Student: Which surface does this two-helix minibinder cover on the HTH asnC-type domain-containing protein from Chloroflexota?
Target sequence: MSKFDPLDQAIITYLNRDARIPSARIARDLGVAERTVNNRIKRLVETKVIQLIAVVNPASFGYTIAVEIYCELEVGHQDQAIEAIGNMPEVSYIALSTGDQDISLQAFFKDSEEMHAFISQKLHHVPGMRRTRTILIPQIIKDNYQWIPPDQAFERAEGVS
Starting binder: SKELRRYQRLARRYLREYRKAKRAYEKLKREGGDSDEIQEKYDRAKVMLWDFYKKQLKFLKREKEREKKQNQ

Predicted structure:
Amino acid sequence: MSKFDPLDQAIITYLNRDARIPSARIARDLGVAERTVNNRIKRLVETKVIQLIAVVNPASFGYTIAVEIYCELEVGHQDQAIEAIGNMPEVSYIALSTGDQDISLQAFFKDSEEMHAFISQKLHHVPGMRRTRTILIPQIIKDNYQWIPPDQAFERAEGVS
Amino acid sequence: SKELRRYQRLARRYLREYRKAKRAYEKLKREGGDSDEIQEKYDRAKVMLWDFYKKQLKFLKREKEREKKQNQ
Repeated sequence: MSKFDPLDQAIITYLNRDARIPSARIARDLGVAERTVNNRIKRLVETKVIQLIAVVNPASFGYTIAVEIYCELEVGHQDQAIEAIGNMPEVSYIALSTGDQDISLQAFFKDSEEMHAFISQKLHHVPGMRRTRTILIPQIIKDNYQWIPPDQAFERAEGVS
Repeated sequence: SKELRRYQRLARRYLREYRKAKRAYEKLKREGGDSDEIQEKYDRAKVMLWDFYKKQLKFLKREKEREKKQNQ
């Protein structure tokens, strides 16, 4: 059984759309007490189920070049590469990958010159970096912060299927 | 049908839990009291009943559509 119920689901959905929505508005919409909403939000944040943050639009600052970069590493260099890449301010996302690639990352740049310099002068000097493959991302349609758990992730009322 | 009877039994259960929580809340308020626990239980029971109601509407819509196809 899920530790989270439909009240948690509704609150999370509201906050995902607008993290600054007043708890009184959520309470009014749901027909529940504001303190119930406040207590739920507090618990969700404290237990790190949700994180209330600002998400920056890179394009607003002229960073209109978005890329996905897949990296192949020499055996034994994964931890060093993750630490090095994770500390690079150009990198907005880094993950371990399965399959033919060891690491996938996303980064933002103002132009192609910055992108080329980053790849050739920073990324390829990471210990153990063998090969990179760069894919331009013309547009991000949906980002990971927009993911909300599906209905079945919450404690649902019993019913027929 | 067996599924409809099962829904009716579940509906009675969720309604009973809602009524129980509501009565506890109303009793507390008549006595001039306040309790986060009782408020929470009442609010949760309301949302669980509403969640069940949404699921019942989806089930009934599917049953109506299935009966239409059987009669064609």

Tutor: It covers a helical patch, including the target's P6, L7, R35, T36 and R40, and the target's tail from E155 to V160. All structures and binding effects here come from computation, not measurement.

Student: What do the binder replacements D34→N + R44→V + D51→E do?

Tutor: This design is predicted to bind worse. Originally, loop residue D34 pairs with target R35, while on helix 2, R44 pairs with target D5 and E155, and D51 with target R156. Lost charge pairing may matter, but the variant's placement is uncertain. The start remains the incumbent, the design each round builds on.

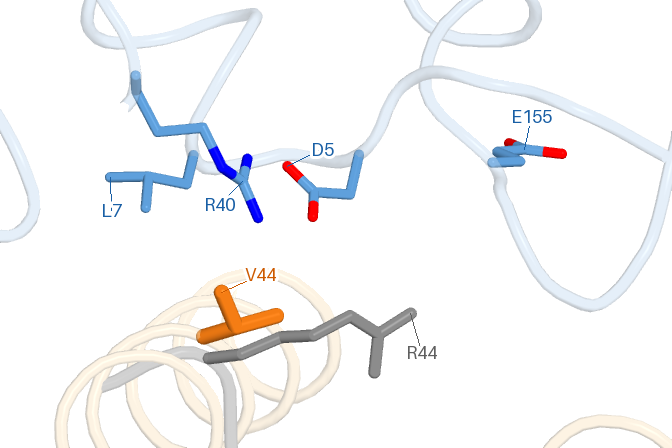
R44→V near target D5, R40 and E155, with the old side chain gray, the new one orange and target residues blue. These views use one predicted model apiece and draw its polar contacts as dashes; the text counts only contacts that most of the models share.

Student: And L15→E + E40→D?

Tutor: The pair is predicted to bind better and is carried forward. Position 15, on helix 1, has no lasting target contact. On helix 2, the shorter D40 keeps the salt bridge to target R40, and nearby D36 gains a hydrogen bond to target N39. A shorter acid may seat the helix better, though either replacement could be responsible.

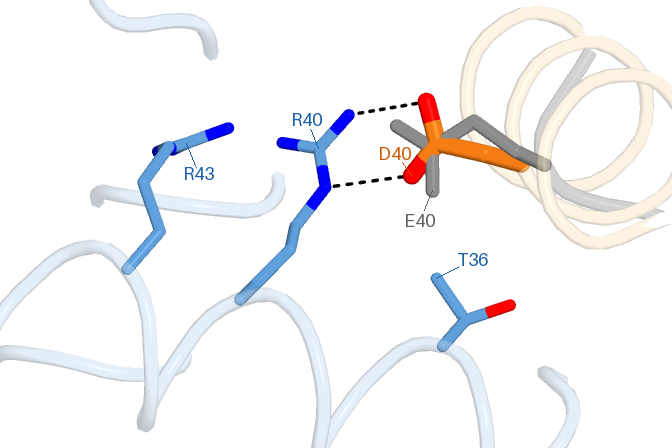
E40→D beside target T36, R40 and R43.

Student: What about E3→A + D40→M + D51→E?

Tutor: Predicted binding is far worse. Helix 1's E3 rests against target V160 in the incumbent. Methionine cannot replace D40's salt bridge, and a longer acid at 51 may fit poorly between target P6 and R156. Without a reliable placement, these remain inferences.

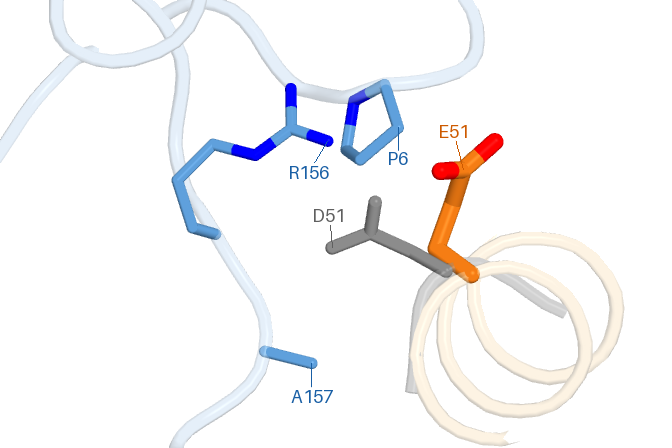
D51→E laid onto the incumbent's pose, near target P6, R156 and A157.

Student: How does K41→A + Q56→F fare?

Tutor: It is predicted to bind better, becoming the incumbent. Neither helix 2 position steadily touches the target before or after, so contacts don't explain the gain.

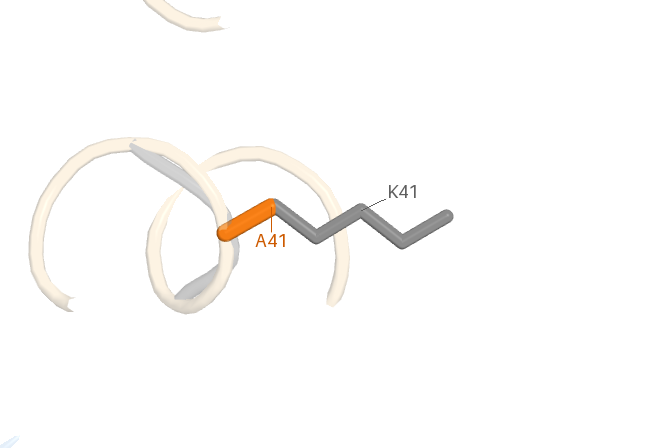
K41→A, with no target residue close enough to draw.

Student: Next, Q8→E + W50→Q + L57→K?

Tutor: Predicted binding is about the same, so the incumbent stays. Position 8 on helix 1 and position 57 on helix 2 remain off the interface. Helix 2's Q50 grazes target L30, where tryptophan had no steady contact, while binder R6 and Y7 lose contacts with the target's tail.

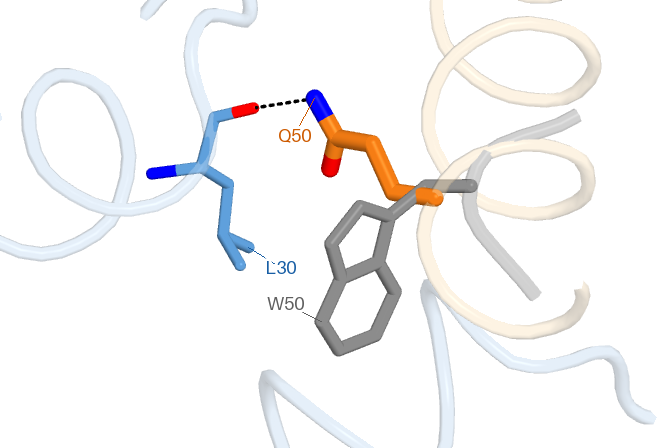
W50→Q near target L30.

Student: And just Q8→E + W50→Q?

Tutor: That is predicted to bind far worse. Q50 again grazes target L30, but the binder shifts, and its E3, R6 and Y7 lose tail contacts. Only L57→K separates this from the previous round, so lysine appears to help in this combination, for reasons its contacts don't reveal.

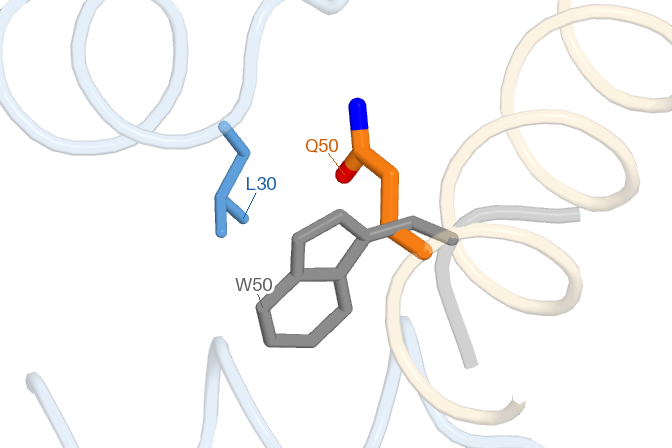
W50→Q beside target L30.

Student: What happens with Q39→N + D43→N?

Tutor: The variant is predicted to bind far worse. In the incumbent's helix 2, Q39 lies against target A33, while D43 nestles against target V32 and T36, hydrogen-bonding to T36 and the A33 backbone. Asparagine shortens one and neutralizes the other, perhaps weakening this fit, but no dependable pose emerges.

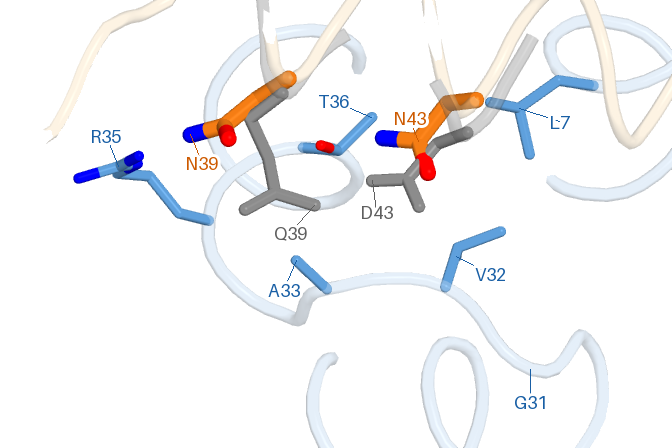
Q39→N + D43→N laid onto the incumbent's pose, near target V32, A33, R35 and T36.

Student: How about R6→K + D36→E + M48→S?

Tutor: Together they are predicted to bind worse. On helix 1, position 6 trades contact with target V160 for a brush with G159. On helix 2, E36 touches target R35 but loses aspartate's salt bridge there and its hydrogen bond to target N39. M48 covers target P6, E155 and A157, whereas small, polar serine hardly reaches P6. Any of these losses could contribute.

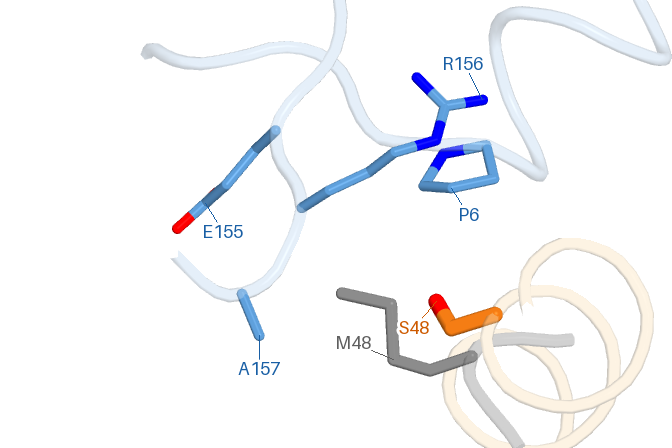
M48→S near target P6, E155, R156 and A157.

Student: And Q8→E + L57→K?

Tutor: Predicted binding is essentially unchanged, and the incumbent stands. Neither position engages the target before or after.

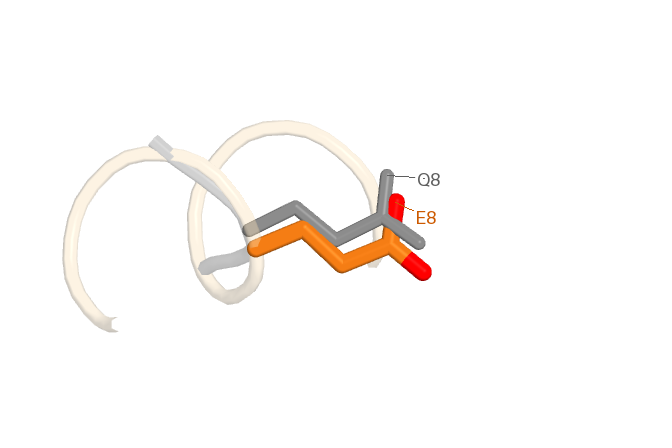
Q8→E, with no target residue near enough to draw.

Student: What does D34→V + Q39→F + K55→R give?

Tutor: A design predicted to bind far worse. Valine cannot keep D34's salt bridge to target R35. Phenylalanine adds bulk where Q39 meets target A33, as does arginine where helix 2's K55 meets target A157. Lost charge or crowding is plausible, but the pose is too uncertain to tell.

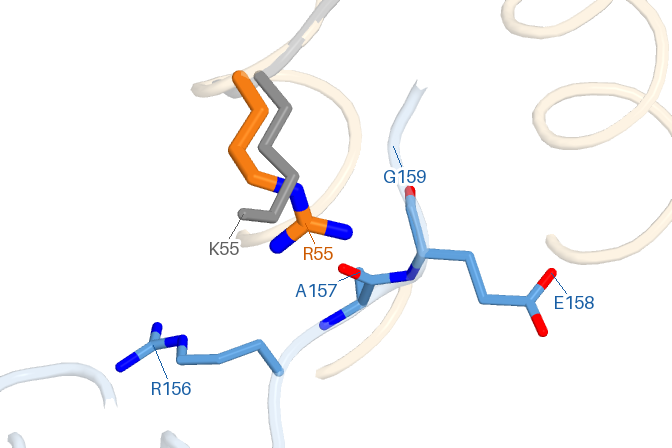
K55→R laid onto the incumbent's pose, near target R156, A157 and E158.

Student: Then R6→E + D36→E + F52→M?

Tutor: This set is predicted to bind worse. E6 only skims the target's tail, and helix 2's M52 loses phenylalanine's faint contact with target A157 and E158. E36 again forfeits the bonds to target R35 and N39, suggesting aspartate's length suits that spot, although position 6 changes in both rounds too.

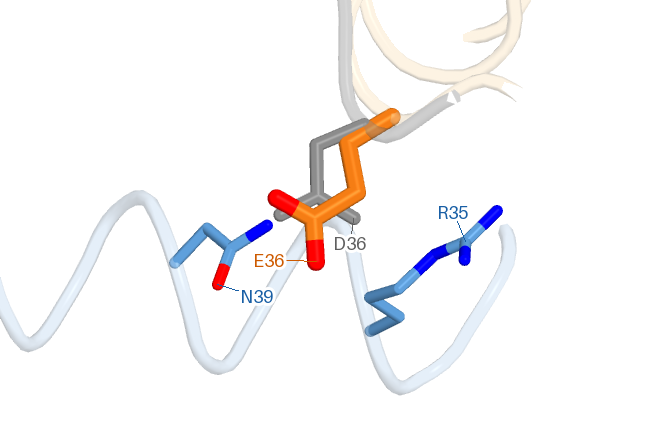
D36→E beside target R35 and N39.

Student: What about L28→E + W50→Q + L57→K?

Tutor: It is predicted to bind better, and all three replacements enter the incumbent. E28, on helix 1, and K57 stay off the interface, like the leucines before them. Q50's amide now hydrogen-bonds to the backbone of target L30. Binder Y14 gains a bond to target A157's backbone, and the backbones of binder D34 and S35 bond to target R35, though some helix 1 tail contacts go. Given its earlier showings, Q50's value seems to depend on the accompanying replacements.

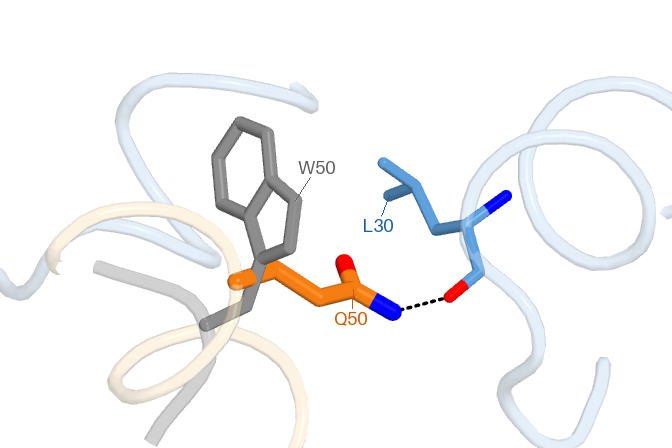
W50→Q next to target L30.

Student: And R13→N + D43→Y?

Tutor: These are predicted to bind far worse. Helix 1's R13 only brushes the target's tail, and asparagine loses even that. Y43 lies against target V32, A33 and T36 without aspartate's hydrogen bonds, suggesting that bulk cannot substitute for a small, charged acceptor here.

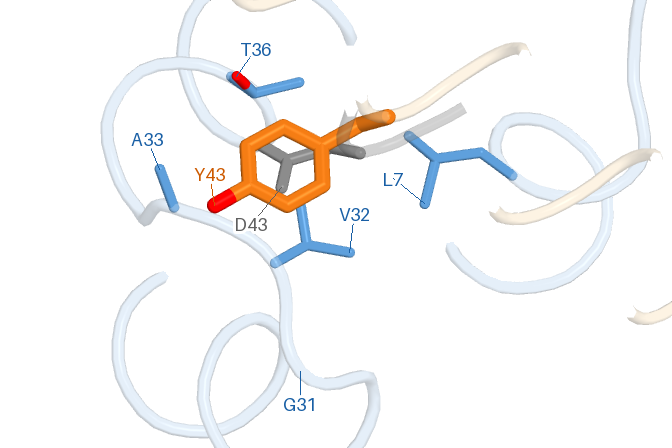
D43→Y near target V32, A33 and T36.

Student: How does D40→E + D51→Y do?

Tutor: Worse binding is predicted. E40 still pairs with target R40. Y51 keeps contact with target P6 and hydrogen-bonds to target E155, but gives up the salt bridge to R156. That exchange may be unfavorable, though restoring the longer acid at 40 could also cost something.

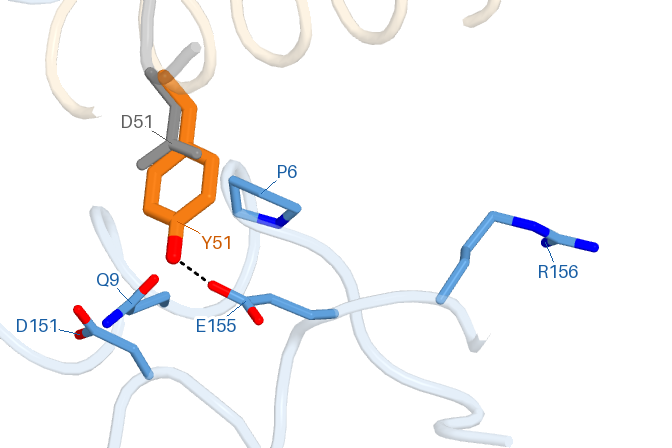
D51→Y near target P6, E155 and R156.

Student: Next, L10→Y + S35→Q?

Tutor: The pair is predicted to bind far worse. Helix 1's L10 makes nonpolar contact with target V160, which the larger tyrosine fails to keep. In the binder's loop, Q35 loses serine's backbone bond to target R35, and D34's goes too. Both regions may need their original shapes.

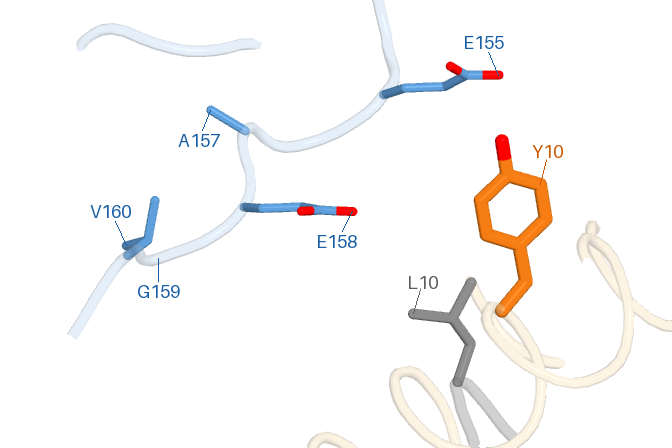
L10→Y near the target's tail, including A157 and V160.

Student: And Q50→Y + D51→L?

Tutor: The prediction is far worse binding. Y50 loses the hydrogen bond to target L30. L51 still touches target P6 but cannot pair with R156. These polar links probably matter more than added hydrophobic surface.

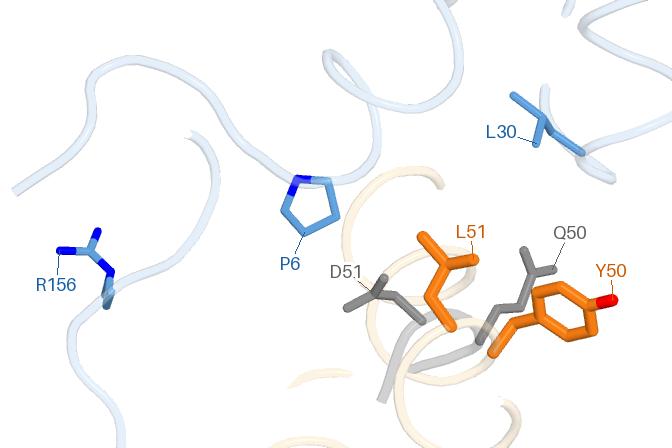
Q50→Y + D51→L near target P6, L30 and R156.

Student: What about L10→K + D40→Y?

Tutor: That variant is predicted to bind worse. K10 meets target A157 instead of V160, and Y40 trades the salt bridge with target R40 for contact with target L7. Each new contact may be a poorer chemical match.

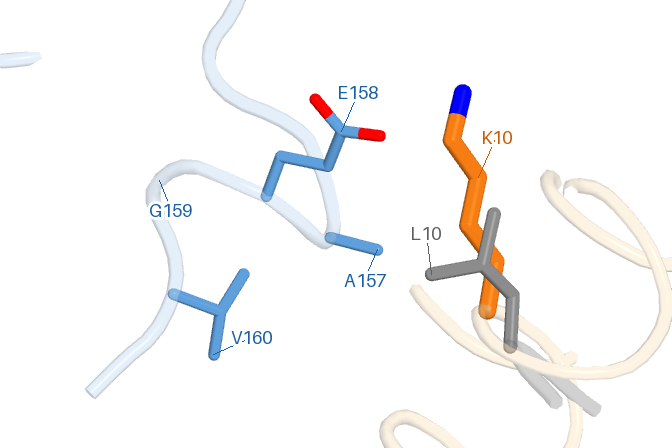
L10→K near target A157 and V160.

Student: And Q39→K + D51→L?

Tutor: It is predicted to bind worse. K39 loses glutamine's contacts with target A33 and R35, perhaps repelled by the arginine, and L51 again lacks the bridge to target R156. The binder shifts, separating its D34 from target R35.

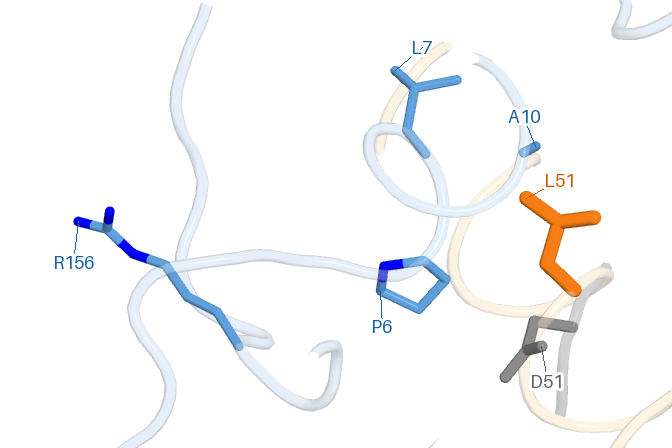
D51→L near target P6, L7 and R156.

Student: Which design comes out best overall?

Tutor: The one carrying L15→E + L28→E + E40→D + K41→A + W50→Q + Q56→F + L57→K. It is predicted to bind far better than the start, with a confidently modelled interface.
Final sequence: SKELRRYQRLARRYEREYRKAKRAYEKEKREGGDSDEIQDAYDRAKVMLQDFYKKFKKFLKREKEREKKQNQ

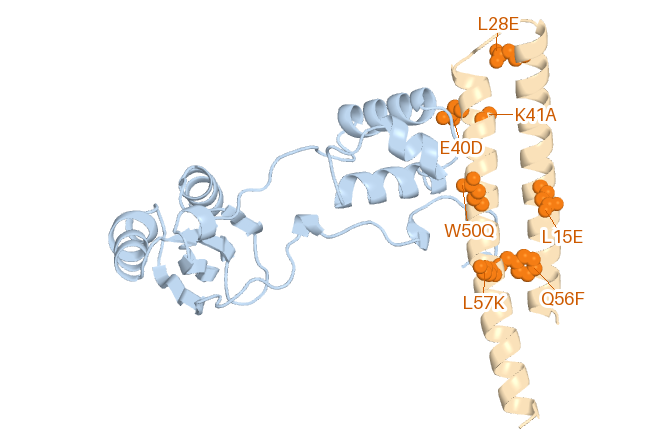
The final complex, with the target pale blue, the binder pale orange and side chains that differ from the start as orange spheres.

Student: So what does this target want from a binder?

Tutor: The predictions favor short acids facing its arginines: binder D34 and D36 at target R35, D40 at R40, and D51 at R156. Binder R44 supplies the opposite charge for target D5. Along target L30 to T36, they favor binder Q39 and hydrogen bonds from D43, K46 and, in the right combination, Q50. Nonpolar binder V47 and M48 cover the target's P6 patch, L10 and F52 meet its V160, and Y14 bonds to its tail backbone.

Designs that neutralize or lengthen those aspartates, shrink M48, or put aromatic rings at binder positions 10, 39, 43 or 50 generally fare poorer in the predictions. Replacements come in groups, so these preferences are inferences, and positions away from the interface can matter too.